# Editing a minibinder against the phage tail assembly chaperone TAC

Target, the phage tail assembly chaperone protein (TAC): MSKTNHGTTYVVVGDDKHELRLTLKAVKGIEARFGGLAPALHEVQKLSLGATAAVIAIGSGMSTKPKDIEALEEQIFDAGLGNVAPEVLPYLLSALNPAGKSDEEVEKEAAAGNE

Starting binder: MMTIDEKADEIRKRILRRSGGNNPEDKMLVAVIKAIFESGYSKASKLNNLRILLEYEEDDDIREDLKELIEFVEKQ

The predicted pose of the binder on its target:
């Protein structure tokens, strides 16, 4: 369900589809909230509802005011944290690898040049 | 010969089997490992992400599983 196109990840929460973009602003926001990208990945991996909500809010550019985070937390809880949190993982991995291309992308570029 | 994807699958299955498949945190760890290998990221990126997982992991059995996977990928 979640699809990543180098830094863009879609996360579904209930009926809402959130577009998480890999931008400098989002990365800095996550780093400020969690103390680093690796800590953020770790907290989501450990099924932190608050971490999952915060990453979605920051990555999608929505409001991170406490009331808005709490509303998102409720939506994630209702949709199932175990269903939502795994969808956030590709986004955090792409943030950890911002300059890297996937092997697939490298192979496709090489194949395109080698008619 | 076993591919890195096949080795990662072996490791994921071992982690789940050890816990009986009912530990939500193990399921999330397995999901992270799966995401790393399904991403298509370079070998160097996969190793870096696996080393991050190892850095934060406190369970001795899982740490050994991650070390085994890292060593396998390094040899490819």

All structures and binding effects described here were computed, not measured.

## Round 1

The binder was changed by M to I at position 28 and A to F at position 31. A large impairment of binding was predicted. In the second helix, M28 had rested against target Q45, L47, A85, P86 and L89, while A31 only grazed L89. The variant could not be placed reliably, so its contacts were unknown. A branched isoleucine or bulky phenylalanine may have fitted poorly here. The starting design remained the baseline.

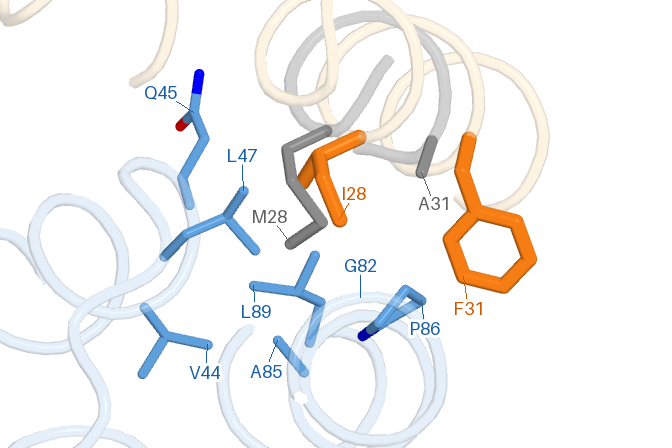
M to I at position 28 and A to F at position 31 near target Q45, L47, P86 and L89, with old side chains gray, new ones orange and target residues blue. Dashes in these pictures mark polar contacts in a single prediction; the description keeps to bonds found in a majority of the models.

## Round 2

For the variant with E to D at position 25 and A to W at position 31, predicted binding strength shrank sharply. Binder E25, in the second helix, had formed a salt bridge with target K46, which the shorter aspartate hardly reached. W31 met target P86, but the binder shifted, perhaps to accommodate the large ring. Neither edit was kept.

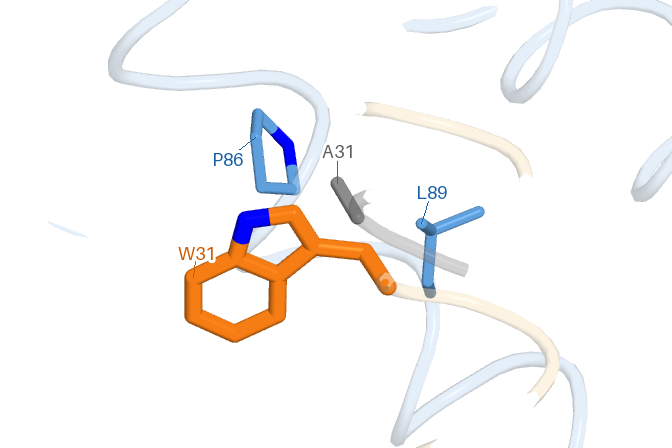
A to W at position 31, with target P86 and L89.

## Round 3

The predicted effect on affinity of S to P at position 42 and K to L at position 46 was detrimental. The binder's loop residue S42 had brushed target K101 and D103, whereas proline made no stable contact. Position 46, in the third helix, had no lasting contact either way. The binder moved and its Y41 left target L93, possibly because proline constrained the loop. The baseline stood.

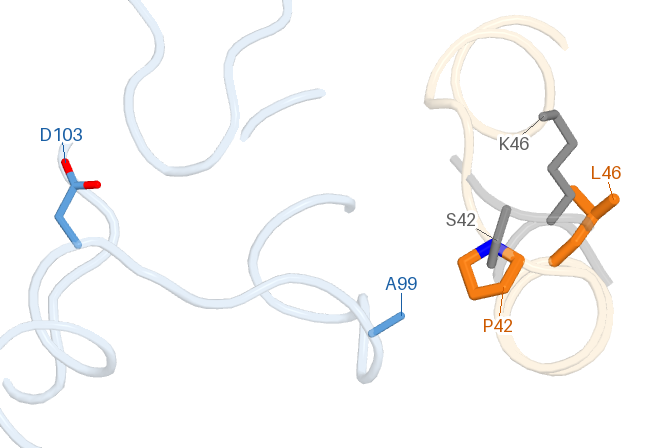
S to P at position 42 and K to L at position 46, with target A99 and D103.

## Round 4

Once N to K at position 22 and N to L at position 49 were introduced, the design became a tighter binder in the prediction. In the third helix, N49 had hydrogen-bonded to target N97, whereas leucine nestled against target L93 and L96. Loop position 22 made no steady contact before or after, and binder P24 gained one with target L47. Matching leucine to a hydrophobic patch was the likelier explanation, although it was not tested alone. Both edits entered the baseline.

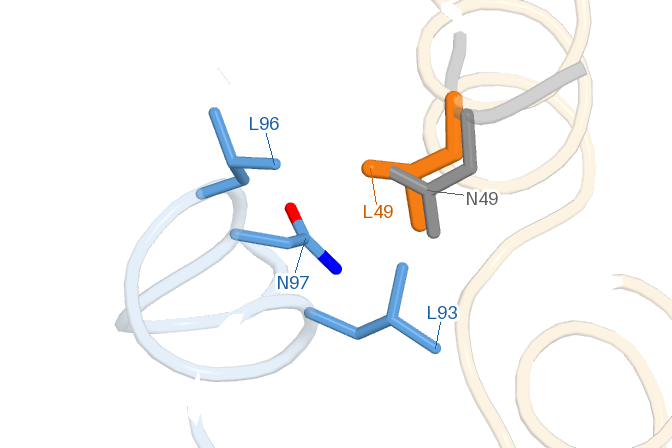
N to L at position 49, with target L93, L96 and N97.

## Round 5

It seemed that L to H at position 53 and Y to L at position 56 were strongly unfavorable to predicted binding. In the third helix, H53 pressed on target L41, which L53 had only skimmed. However, Y56 had covered target A38, P39 and H42, and leucine retained only H42. Binder Y41 also lost target L93, and binder L49 lost target L96. The broad ring at 56 may have helped seat the helix. The pair was discarded.

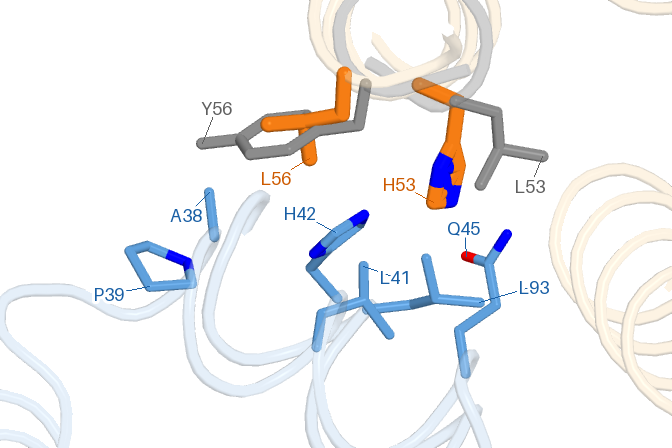
L to H at position 53 and Y to L at position 56, with target A38, P39, L41 and H42.

## Round 6

The binder was given P to D at position 24 and Y to Q at position 41, and a severe impairment of binding was predicted. Position 24, in the second helix, still touched target L47. The loop residue Y41 had lain against target L93 and N97 and hydrogen-bonded to the S94 backbone, while glutamine only hydrogen-bonded to N97. Binder I52 gained target L96, and M28 lost V44. Removing the ring from a partly hydrophobic surface was a plausible cost. The baseline was unchanged.

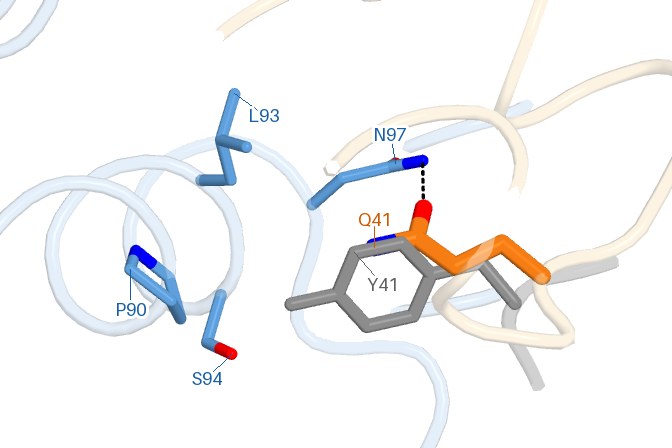
Y to Q at position 41, with target L93, S94 and N97.

## Round 7

With E to Q at position 25 and A to M at position 35, predicted binding strength persisted at about the same level. Q25 stayed against target K46, trading the salt bridge for a backbone hydrogen bond. In the second helix, M35 reached target L89, P90 and L93, where alanine had scarcely met L93. Binder M28 lost target V44. Either the salt bridge was dispensable or the new packing offset its loss. Neither edit was carried forward.

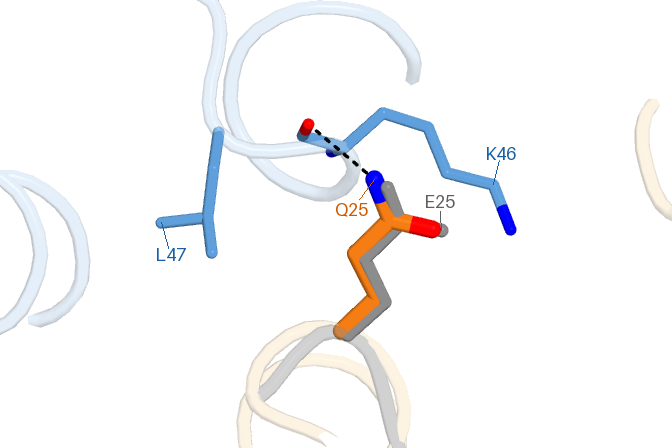
E to Q at position 25, with target K46 and L47 and the old binder laid onto the new pose.

## Round 8

The expected effect on affinity of E to N at position 25 and E to W at position 57 was very detrimental. Binder E25 had paired with target K46, and the loop residue E57 had lightly touched Q45 and K46. No trustworthy pose emerged, leaving the cause uncertain, though both edits removed negative charge near that lysine. The baseline was retained.

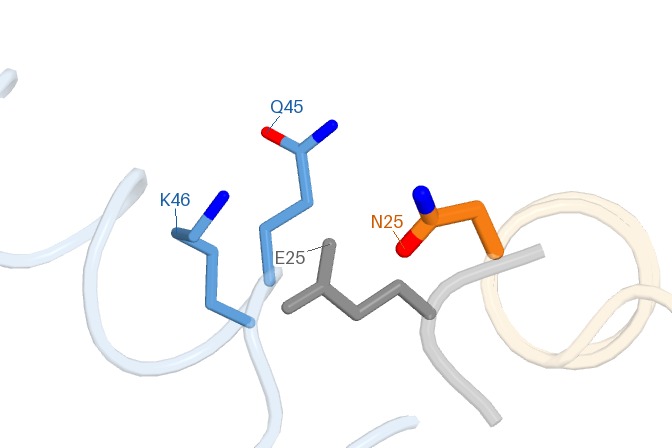
E to N at position 25, with target Q45 and K46.

## Round 9

After E to V at position 25 and L to V at position 49, the design was predicted to bind neither more tightly nor more weakly. V25 leaned on target K46 without a salt bridge, and the smaller V49 kept target L93 but not L96. Binder I52 picked up target A38 and L96, and S45 settled against N97, while I36 lost L93. Neighbors apparently compensated for the smaller side chains. The edits were not adopted.

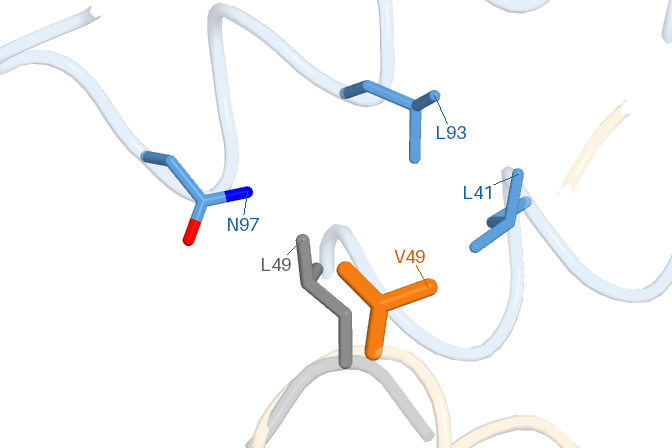
L to V at position 49, with target L41, L93 and N97 and the old binder laid onto the new pose.

## Round 10

Placed in the baseline, Y to E at position 41 and L to Y at position 53 appeared highly unfavorable to predicted binding. The first put a charge where a ring had covered target L93 and N97. The second added bulk where leucine had just reached target L41 and Q45. Either could have been disruptive, but the pose was too uncertain to tell. Both were dropped.

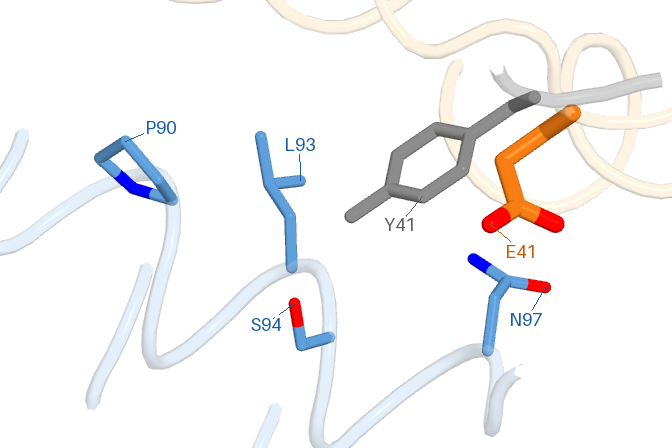
Y to E at position 41, with target L93, S94 and N97.

## Round 11

The binder was altered by E to R at position 25 and L to F at position 29. The prediction was impaired binding. Arginine still lay against target K46, but like charges now replaced the salt bridge, a likely penalty. In the second helix, F29 only grazed target Q45, as leucine had. The baseline stayed in place.

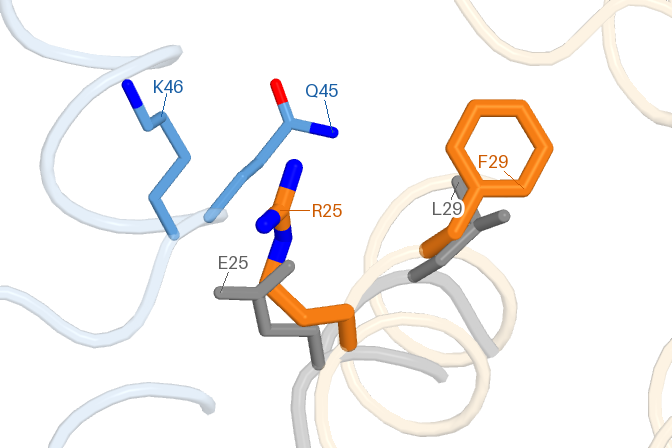
E to R at position 25 and L to F at position 29, with target Q45 and K46.

## Round 12

For the variant with E to T at position 25 and L to Y at position 53, computed binding strength fell steeply. T25 lost the salt bridge but still touched target K46, and its backbone hydrogen-bonded to Q45. Y53 packed against target L41 and Q45 and hydrogen-bonded to the latter. Meanwhile, binder Y41 and L49 both lost target L93, suggesting that the new contacts came at the expense of more valuable ones. The variant was set aside.

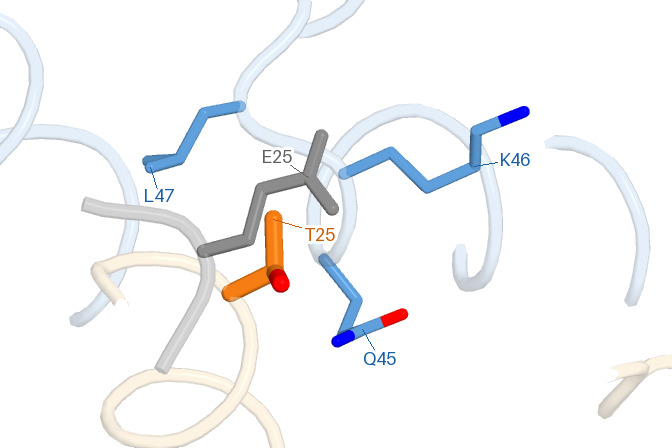
E to T at position 25, with target Q45, K46 and L47.

## Round 13

The predicted effect on affinity of V to T at position 32 and Y to F at position 41 was beneficial. In the second helix, V32 had touched target L89, whereas threonine, similar in shape but bearing a hydroxyl, hydrogen-bonded to Q45 and packed against L93. F41 gave up the hydrogen bond to the target's S94 backbone but lay across L93, S94 and N97, so the ring seemed to matter more than its hydroxyl. Binder S42 gained target V106, and I52 gained L96. The edits shared the credit, and both joined the baseline.

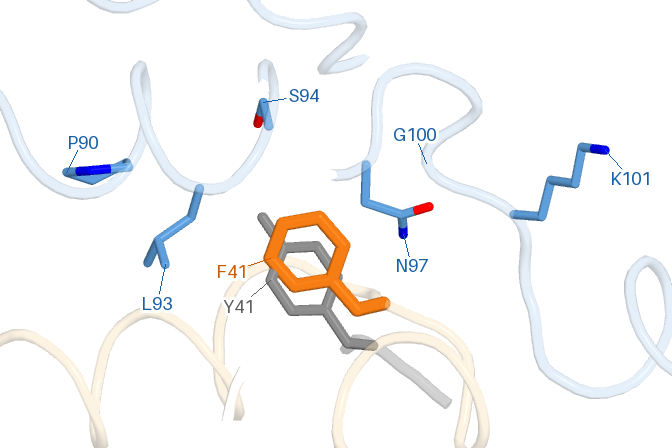
Y to F at position 41, with target L93, S94 and N97.

## Round 14

Once F to D at position 41 and L to Y at position 49 were introduced, the design became a much weaker binder in the model. D41 left target L93 and S94 and made only glancing contacts around N97. Y49 kept target L93 and L96, adding N97 and a hydrogen bond to the L93 backbone. Binder P24, T32 and S42 lost target L47, L93 and V106, respectively. Losing the ring at 41 probably outweighed any gain, though bulk at 49 may also have hurt. The baseline held.

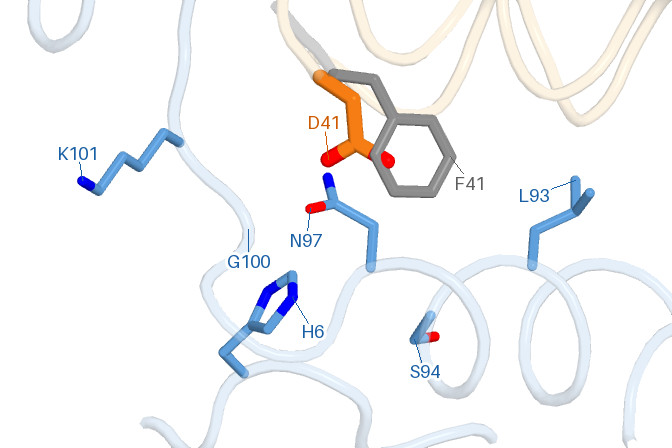
F to D at position 41, with target L93, S94, N97 and K101.

## Round 15

It seemed that E to V at position 25 and I to A at position 36 were very unfavorable to predicted binding. V25 again touched target K46 without a salt bridge, and A36, in the second helix, still met L93. Binder I52 gained target A38, but T32 lost L93, F41 lost S94 and S42 lost V106. Since V25 had been tolerated in round 9, suspicion fell on the smaller side chain at 36, although the baselines differed. Neither edit was kept.

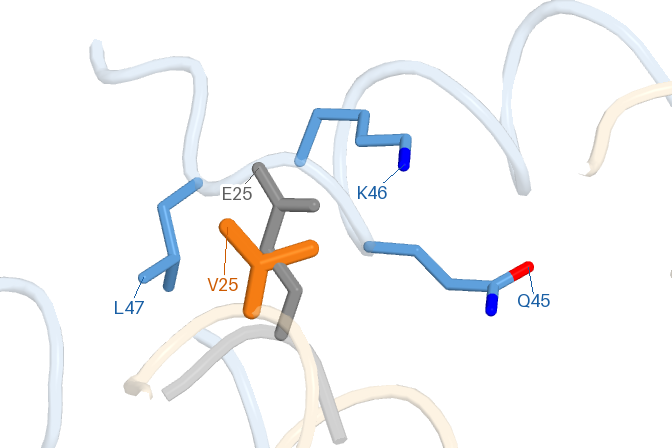
E to V at position 25, with target Q45, K46 and L47.

## Round 16

The binder was changed by M to I at position 28 and F to I at position 41. A major impairment of binding was predicted. I28 retained all of methionine's target partners, but I41 lost L93 and S94 and scarcely reached N97. The pose shifted, with binder S42 leaving target V106 and I52 moving from L96 to A38. This suggested that position 41 needed a flat ring as well as hydrophobicity. The baseline remained.

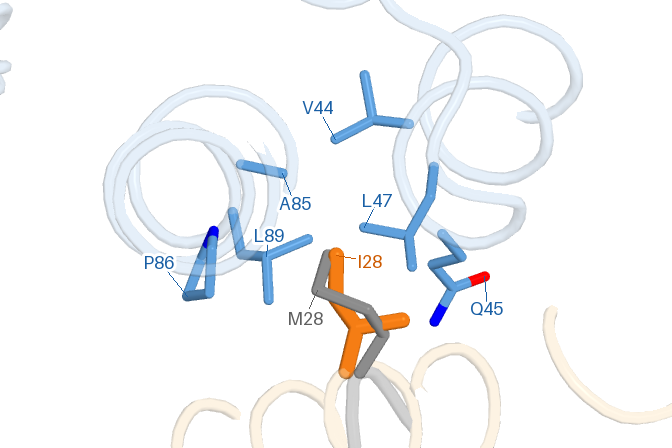
M to I at position 28, with target V44, Q45, L47, A85, P86 and L89.

## Round 17

With T to V at position 32 and L to W at position 49, predicted binding strength shrank greatly. V32 packed against target Q45 and L89, giving up the hydrogen bond and the L93 contact. W49 touched target L93 and L96 as leucine had, but binder I52 lost L96 and S42 lost V106. The larger ring may have crowded its neighbors. Both edits were rejected.

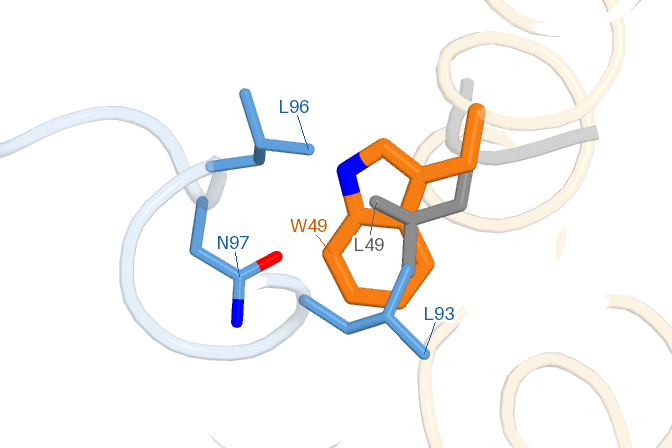
L to W at position 49, with target L93, L96 and N97.

## What the predictions favor

The best design came from round 13 and carried K22, T32, F41 and L49. It had a confidently modelled interface and was predicted to bind far better than the start.

Final binder: MMTIDEKADEIRKRILRRSGGKNPEDKMLVATIKAIFESGFSKASKLNLLRILLEYEEDDDIREDLKELIEFVEKQ

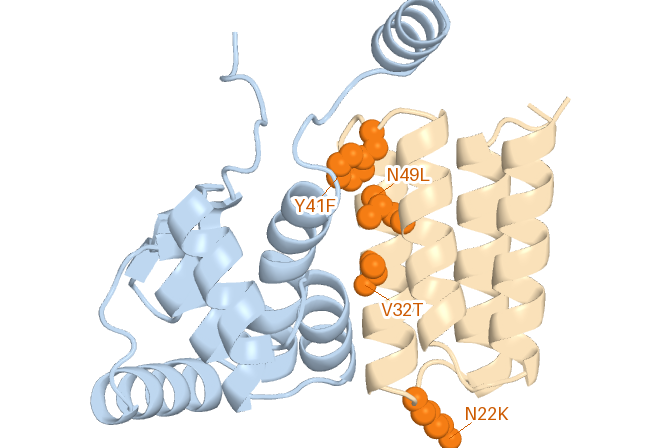
The final complex, with the target pale blue, the binder pale orange and side chains that differ from the start as orange spheres.

The predictions favored hydrophobic cover for target L93 and L96, supplied by binder T32, I36, F41, L49 and I52. Position 41 appeared to need an aromatic ring, since every variant without one fared far worse. Position 49 suited an aliphatic side chain such as leucine or valine, and threonine at 32 offered a hydrogen bond to target Q45.

Around this core, the favored design kept M28 on the target patch spanning V44, L47, P86 and L89, P24 on L47, and Y56 across A38, P39 and H42. Small polar residues lined the edge: binder S45 hydrogen-bonded to target N97, and the backbones of S42 and K43 bonded to K101 and D103. Binder E25 complemented target K46, although glutamine and valine were tolerated in some pairings.

Because edits came in pairs, the warnings are inferences. The predictions argued against large rings at binder positions 31, 49 and 53, smaller side chains at 36 and 56, isoleucine at 28, proline at 42 and positive charge at 25. Above all, they disfavored new contacts that came with a loss of packing on target L93.